# Design review: an antibody Fv against a DUF370 domain-containing protein

The target was a DUF370 domain-containing protein from Bacillota.

Target sequence: MFLSIGNDMAVRDRSIIGIFDLDNTSTSKRTREFLNRAEREGEVIPCDDLPKSFILTAEYGFSRVHLTALNAATLEKRLK

Starting heavy chain (HC) and light chain (LC), each numbered sequentially: VH: QITLKESGPTLVKPTQTLTLTCTFSGFSVNTPGTLASWIRQPPGKALEWLASIFSDDQKYYNPSLKSRLTVTKDTSKNQVVLTMTNMDPVDTATYYCARTDEDDSNYWGQGTLVTVSS VL: DIQMTQSPSSLSTSVGDRVTITCRASQDINDYLAWYQQKPGKAPKLLIYDATSLASGVASRFSGSGSGTDFTFTISSLQPEDVATYFCQQWHLVPWTFGQGTKLEIK

Here is the predicted structure of the unmutated complex.
């Protein structure tokens, strides 16, 4: 099954490792370091708008980071 | 019915650039969750993964060959294209394209033998 | 890189016999292992995915077992059309890596 993440993009629900909030001043140093590393390694899939969250997936052994303008709460509701 | 077909030259000289095209029928290269891969098999040897491209255009390469490989997608022709630079006789192999799926049989093309010699 | 080691490298047996092929990973790959059949001049055909799951349209005489580092592929009763090379593939970490294969023949 697929989770819609905006901009006609979707991810398989069973590949989802986690959904993480980017919206606010509480974004941790570890989260920023993770995203910088993922960007350097070409693992980040951008979105058209300012991202509010990201989804970490493992797809066929590939680590992937999906940026989305949807917030984590909205995405978590869609998984139900 | 989903099918894949590889096309390109069968003979390449050392140092030349190889360009191979995989043409998809029965589904779109942009279908969400589509992973297309290039895999080669030297005669009598194990398969070696080369590169993969997702429907969202994210690309992944075998680290040992990364500087020599480019994979792209041509949506208008429903194709995936592999370019491999600086070919050498050790690169002689059958080159396959494949659609990889966790839940189903993989779909593979018939493969194309590429020979690299003077 | 994760190295995949198969045994035996070749096997000759009779129609109706049980066939067992093993694959060992150089590190834990959980159950992210596939088994393929490849006939001469043909592309590989997926038989087993996730170590134990039968691929669509594949005969029930084929099966897989194991997890972690040690995996087994079994043909419960060999048929003439099963003459091929069989190999494993891990897809736990990139680069994907493949076993060297086991060539299966009928006496």
């Amino acid at each position: 099954m697929f989770l819609s993440i905006g901009n006609d993009m979707a991810v398989r629900d069973r590949s989802i490792i986690g959904i993480f909030d980017l919206d606010n001043t509480s974004t941790s140093k570890r989260t920023r370091e993770f995203l910088n590393r993922a960007e350097r390694e070409g693992e980040v899939i951008p979105c058209d708008d300012l991202p509010k969250s990201f989804i970490l997936t493992a797809e066929y052994g590939f680590s992937r980071v999906h940026l989305t303008a949807l917030n984590a709460a909205t995405l978590e509701k869609r998984l139900k | 019915q989903i099918t894949l077909k590889e096309s390109g030259p069968t003979l390449v000289k050392p140092t030349q650039t190889l360009t191979l095209t995989c043409t998809f029928s029965g589904f779109s290269v942009n279908t969400p969750g589509t992973l297309a891969s290039w895999i080669r098999q030297p005669p009598g040897k194990a398969l070696e993964w080369l590169a993969s491209i997702f429907s969202d255009d994210q690309k992944y390469y075998n680290p040992s060959l990364k500087s020599r490989l480019t994979v792209t997608k041509d949506t208008s022709k429903n194709q995936v294209v592999l370019t491999m630079t600086n070919m050498d006789p050790v690169d002689t192999a059958t080159y396959y394209c494949a659609r990889t799926d966790e839940d189903d049989s993989n779909y593979w093309g018939q493969g194309t033998l590429v020979t690299v010699s003077s | 890189d994760i190295q995949m080691t198969q045994s035996p490298s070749s096997l000759s047996t009779s129609v109706g016999d049980r066939v067992t092929i093993t694959c060992r990973a150089s590190q834990d790959i959980n159950d992210y292992l596939a088994w393929y059949q490849q006939k001469p001049g043909k592309a590989p055909k997926l038989l087993i995915y996730d170590a134990t799951s039968l691929a669509s349209g594949v005969a029930s005489r084929f099966s897989g077992s194991g997890s972690g580092t040690d995996f087994t592929f079994t043909i419960s009763s060999l048929q003439p059309e099963d003459v091929a090379t069989y190999f494993c593939q891990q897809w736990h970490l990139v680069p994907w890596t493949f076993g060297q294969g086991t060539k299966l023949e009928i006496k």

All structures and outcomes below were computed predictions, and none was checked by experiment.

## 1. HC E102R and LC W91Y

The pairing of HC E102R in CDR-H3 with LC W91Y in CDR-L3 was predicted to improve binding and became the incumbent. HC Glu102 had rested against target Tyr60 and made a backbone hydrogen bond to it, whereas the arginine lay against target Phe2 and made one to target Arg12. LC Tyr91 kept the tryptophan's contact with target Tyr60 and added a backbone-to-backbone hydrogen bond with target Gly61.

Further hydrogen bonds joined HC Gln58, HC Asp104 and LC Tyr32 to the target's Glu43 backbone, Tyr60 and Arg14, respectively. This wider polar network may explain the gain, though neither mutation could be credited alone.

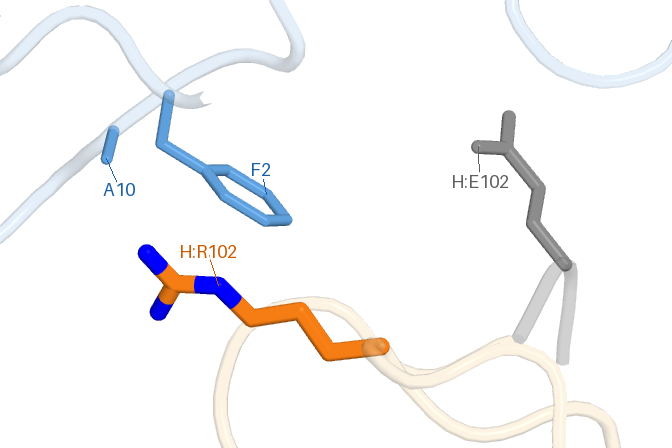
HC E102R with the old binder overlaid on the new pose, showing the old side chain in gray, the new one in orange, and target Phe2 and Ala10 in blue. Dashes in these pictures mark polar contacts in a single prediction; the text goes by what most predictions agree on, which may be fewer bonds.

## 2. HC L35I and LC D50W

Combining HC L35I with LC D50W left predicted binding about the same, and the incumbent stayed. In CDR-H1, isoleucine retained the leucine's contact with target Tyr60 but not with Phe62. In CDR-L2, tryptophan leaned on target Arg14 where aspartate had formed a salt bridge, and LC Tyr32 lost its hydrogen bond to that arginine. An aromatic ring beside the cation may have offset these losses.

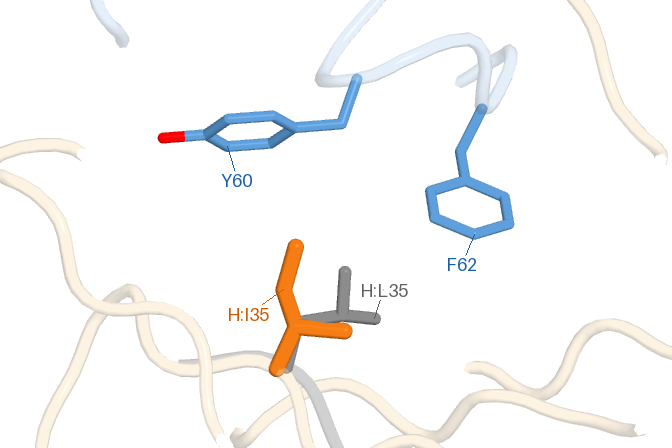
HC L35I beside target Tyr60 and Phe62.

## 3. LC L93G

LC L93G was neutral by the score and was not kept. Leucine and glycine both only grazed target Gly61, suggesting that this CDR-L3 side chain contributed little to the interface.

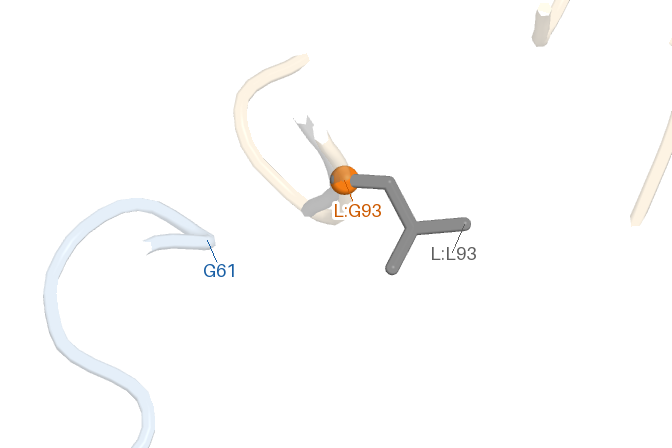
LC L93G near target Gly61.

## 4. HC D101G

HC D101G was expected neither to help nor to hurt, so the aspartate remained. This CDR-H3 position had only marginal contact with target Tyr60 in either form, and removing the carboxylate broke no salt bridge to the target.

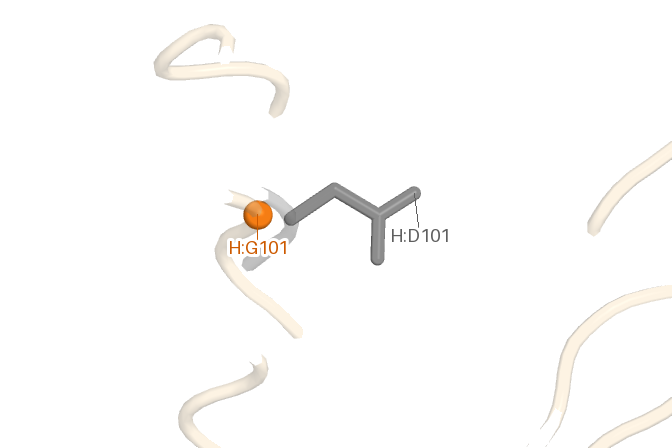
HC D101G, with no target residue close enough to be drawn.

## 5. HC Q58F and HC R102F

The variant carrying HC Q58F and HC R102F was disfavored by the calculation and set aside. HC Gln58, in CDR-H2, had hydrogen-bonded to target Arg64 and to the backbone of the target's Gly42–Val44 loop. Phenylalanine covered that loop but had no polar group to offer it.

HC Phe102 settled against target Tyr60, giving up the arginine's contacts with target Phe2 and Arg12, and the salt bridge to Arg12 passed from HC Asp104 to LC Asp50. Lost hydrogen bonding at either mutated site could have been responsible.

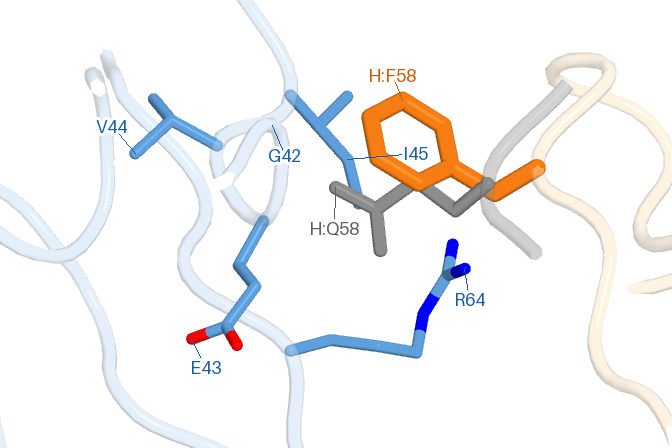
HC Q58F with target Gly42, Glu43, Val44, Ile45 and Arg64.

## 6. HC Y60K and HC T100G

Together, HC Y60K and HC T100G were expected to reduce affinity, and neither was adopted. The lysine in CDR-H2 still met target Phe62 but lacked the tyrosine's hydrogen bond to the target Ser63 backbone. Glycine in CDR-H3 gave up the threonine's contact with target Tyr60. HC Gln58 also lost its bonds to the backbone of target Glu43 and Val44, so part of the cost may have been indirect.

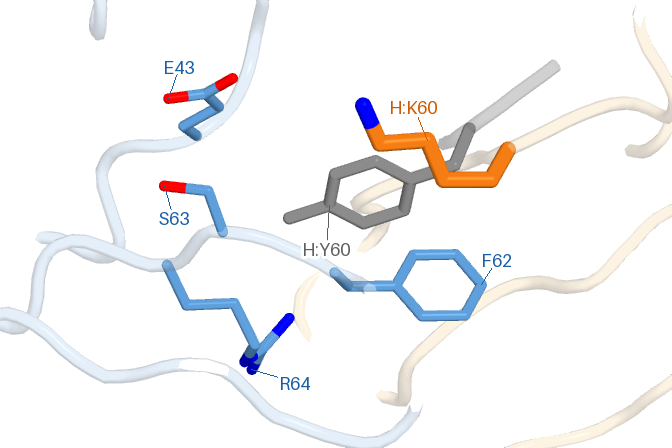
HC Y60K with target Glu43, Phe62, Ser63 and Arg64.

## 7. LC Y91M and LC W96I

Introducing LC Y91M and LC W96I into CDR-L3 was predicted to impair binding severely, and the incumbent stood. Methionine preserved the tyrosine's contacts with target Tyr60 and Gly61. Isoleucine, however, scarcely reached the target, whereas LC Trp96 had pressed against target Tyr60 and Phe62 and hydrogen-bonded to the Tyr60 backbone.

The bonds from HC Asp104 to target Tyr60 and from LC Tyr32 to target Arg14 also disappeared. The contacts pointed toward the missing indole, although the pair did not isolate it.

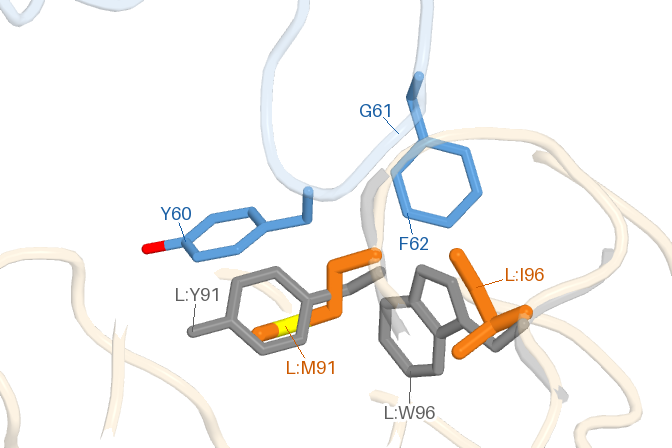
LC Y91M and LC W96I around target Tyr60, Gly61 and Phe62.

## 8. LC Y91R

On its own, LC Y91R was far inferior by the score and was dropped. Arginine stayed against target Tyr60, but the backbone bond to target Gly61 was lost, as was the bond between LC Tyr32 and target Arg14. A flexible cation was probably a poor substitute for a neutral ring at a site that included target Arg12 and Arg14.

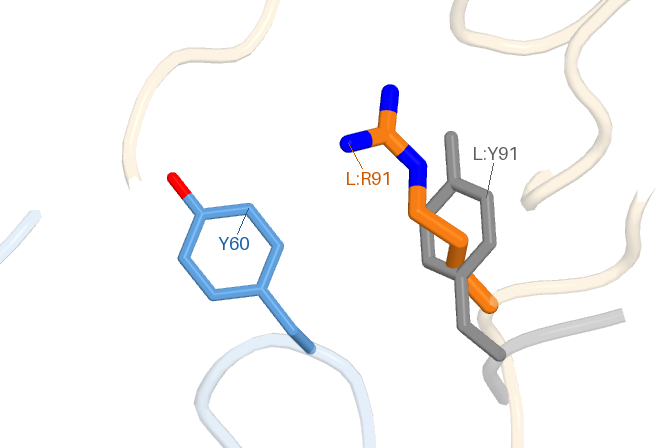
LC Y91R beside target Tyr60.

## 9. HC D56M and LC V94A

HC D56M with LC V94A was favored by the calculation, and both mutations entered the incumbent. In CDR-H2, methionine maintained contact with target Ile45 but forfeited the aspartate's salt bridge to target Arg64. In CDR-L3, alanine still touched target Phe62 and gained a backbone-to-backbone hydrogen bond with target Gly61.

Elsewhere, HC Phe54 picked up contacts with target Glu59 and Tyr60, while HC Gln58 lost some backbone bonding and HC Asp104 lost its salt bridge to target Arg12. The smaller alanine may have let the backbones approach, but its share of the gain was not isolated.

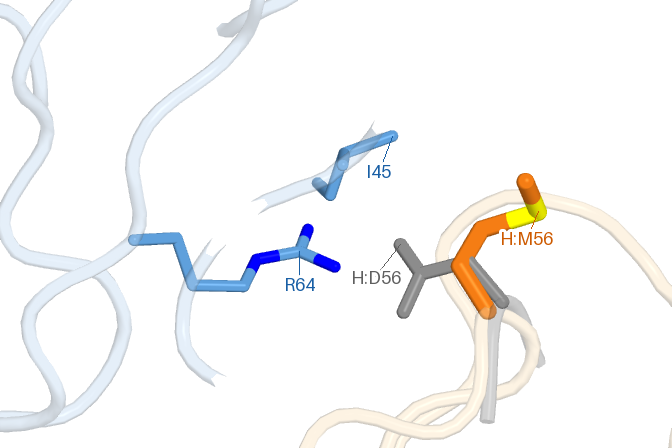
HC D56M with target Ile45 and Arg64.

## 10. LC A94T

LC A94T was expected to hurt, so alanine was retained. Threonine kept the contact with target Phe62 but lost the backbone bond to target Gly61, and HC Phe54 came away from target Tyr60. Valine had lacked the same bond, suggesting that a beta-branched side chain here hindered a close fit to the target loop.

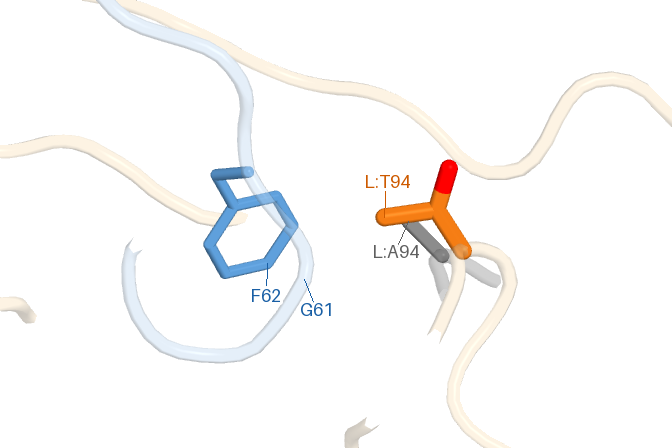
LC A94T next to target Gly61 and Phe62.

## 11. HC M56E

The single mutation HC M56E was expected to enhance affinity and gave a new incumbent. Glutamate held the contact with target Ile45, reached target Met9 and restored the salt bridge to target Arg64. HC Asp104 also regained its bonds to target Arg12 and Tyr60. Glutamate apparently combined the charge of aspartate with some of methionine's length, suiting a patch where nonpolar residues adjoined an arginine.

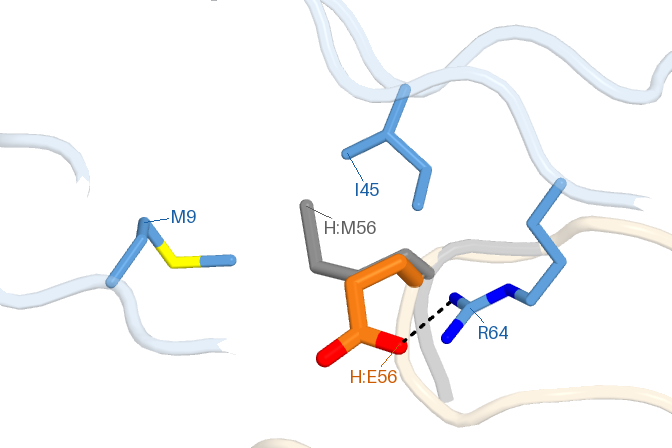
HC M56E among target Met9, Ile45 and Arg64.

## 12. HC F54Y and LC W96Y

The combination of HC F54Y and LC W96Y was strongly disfavored by the calculation and went no further. HC Tyr54, in CDR-H2, stayed against target Phe62 and Arg64 but lost Glu59. LC Tyr96 preserved both the bond to the target Tyr60 backbone and the contact with Phe62, and also lay against Tyr60.

In CDR-H3, Thr100 left target Tyr60, while HC Arg102 and Asp104 released target Arg12, which paired with HC Asp103 instead. These shifts did not clearly account for so large a penalty.

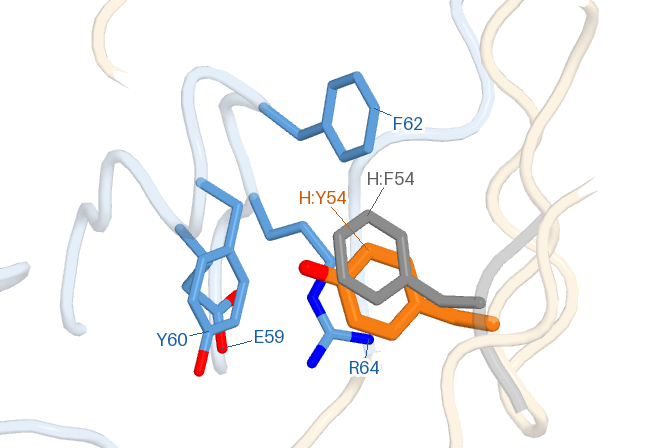
HC F54Y with target Glu59, Tyr60, Phe62 and Arg64.

## 13. HC D104G

With HC D104G, predicted binding was essentially unchanged, and the incumbent was kept. Glycine removed a salt bridge to target Arg12 and a hydrogen bond to target Tyr60, and HC Arg102 lost its backbone bond to Arg12. LC Asp50 took over as that target arginine's acidic partner, which may have compensated.

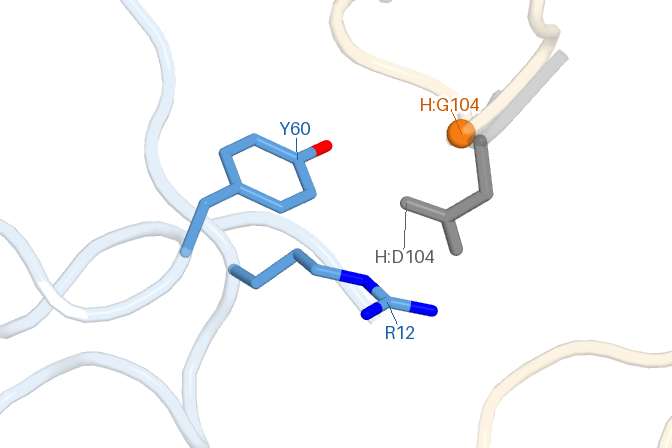
HC D104G near target Arg12 and Tyr60.

## 14. HC F54W

HC F54W came out level with the incumbent by the score and did not replace it. Tryptophan reproduced the phenylalanine's contacts with target Glu59, Phe62 and Arg64 and extended to target Tyr60. The site seemed to accommodate a larger ring without rewarding it.

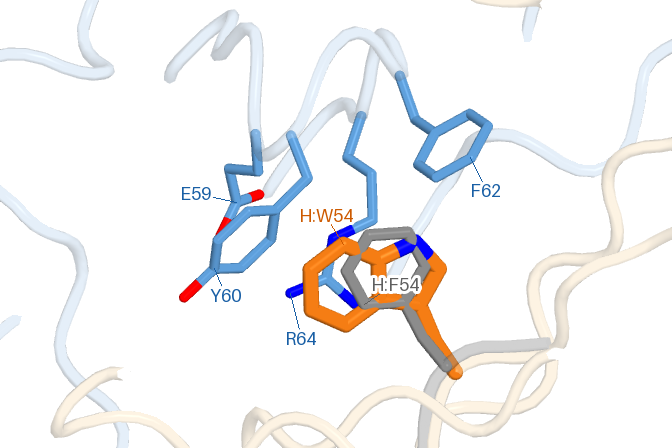
HC F54W with target Glu59, Tyr60, Phe62 and Arg64.

## 15. HC Q58R and LC Y91T

HC Q58R plus LC Y91T was expected to reduce affinity sharply and was discarded. Arginine hydrogen-bonded to the backbone of target Gly42 and Val44, but lost the glutamine's fit along target Glu43–Ile45 and its bond to target Arg64. Threonine kept the backbone bond with target Gly61 but no longer lay against target Tyr60, which also lost its bond to HC Asp104. Repulsion from target Arg64, poorer coverage of target Tyr60, or both could have contributed.

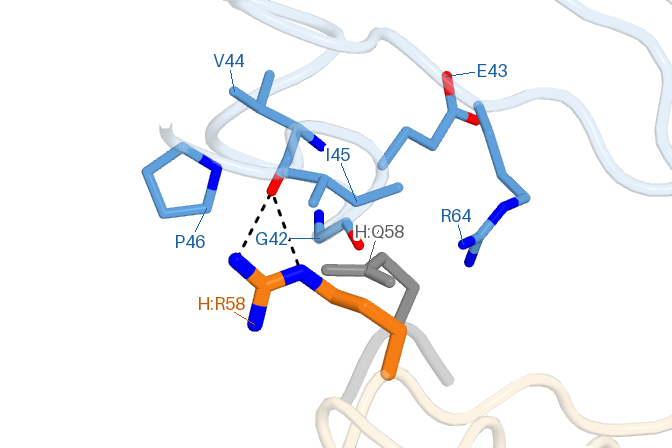
HC Q58R alongside target Gly42 through Pro46 and Arg64.

## 16. HC K59T

HC K59T made no appreciable difference to predicted affinity and was not carried forward. Lysine and threonine alike merely brushed target Glu41 and Gly42, consistent with a peripheral role for this CDR-H2 position.

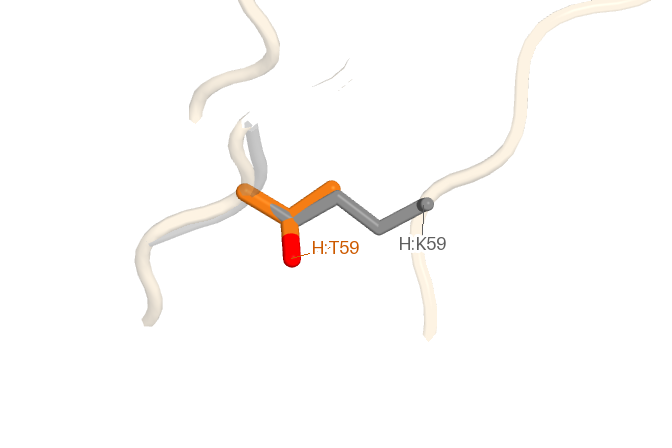
HC K59T, with no target residue near enough to be shown.

## The final design and what the predictions favored

Variant 11 was the best overall, carrying HC D56E, HC E102R, LC W91Y and LC V94A relative to the start. It was far superior to the starting design by the score, and its interface was predicted with confidence.

Final sequences: VH: QITLKESGPTLVKPTQTLTLTCTFSGFSVNTPGTLASWIRQPPGKALEWLASIFSEDQKYYNPSLKSRLTVTKDTSKNQVVLTMTNMDPVDTATYYCARTDRDDSNYWGQGTLVTVSS VL: DIQMTQSPSSLSTSVGDRVTITCRASQDINDYLAWYQQKPGKAPKLLIYDATSLASGVASRFSGSGSGTDFTFTISSLQPEDVATYFCQQYHLAPWTFGQGTKLEIK

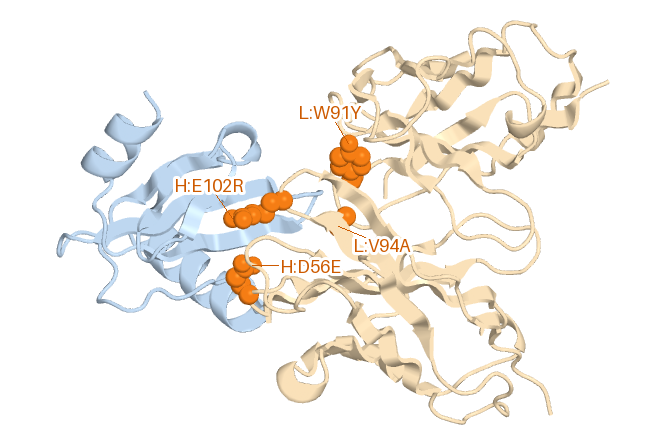
The whole final complex, with the target in pale blue, the binder in pale orange and the side chains that differ from the start as orange spheres.

The predictions favored a largely aromatic enclosure for the target's Tyr60–Gly61–Phe62 loop. LC Tyr91 and Trp96 supplied rings and bonds to the loop's backbone, and a small alanine at LC 94 made a further backbone bond. HC Leu35, Trp49, Ser52, Phe54, Tyr60 and Thr100 completed the enclosure, with tryptophan tolerated at HC 54.

Around that core, the calculation preferred polar side chains: glutamate at HC 56 for target Met9, Ile45 and Arg64, and glutamine at HC 58 for target Glu43–Ile45. HC Arg102, introduced only alongside LC Tyr91, reached target Phe2 and Arg12. Acids met the target's other interface arginines, with HC Asp104 at Arg12 and LC Asp31 and Asp50 at Arg14, although HC Asp104 appeared dispensable. The mutations tried at HC 59, HC 101 and LC 93 mattered little.

The clearest choices to avoid were arginine at LC 91 and threonine at LC 94, each disfavored alone. Replacing LC Trp96 or HC Gln58, Tyr60 or Thr100 also looked risky in the predictions, though that evidence came only from paired mutations.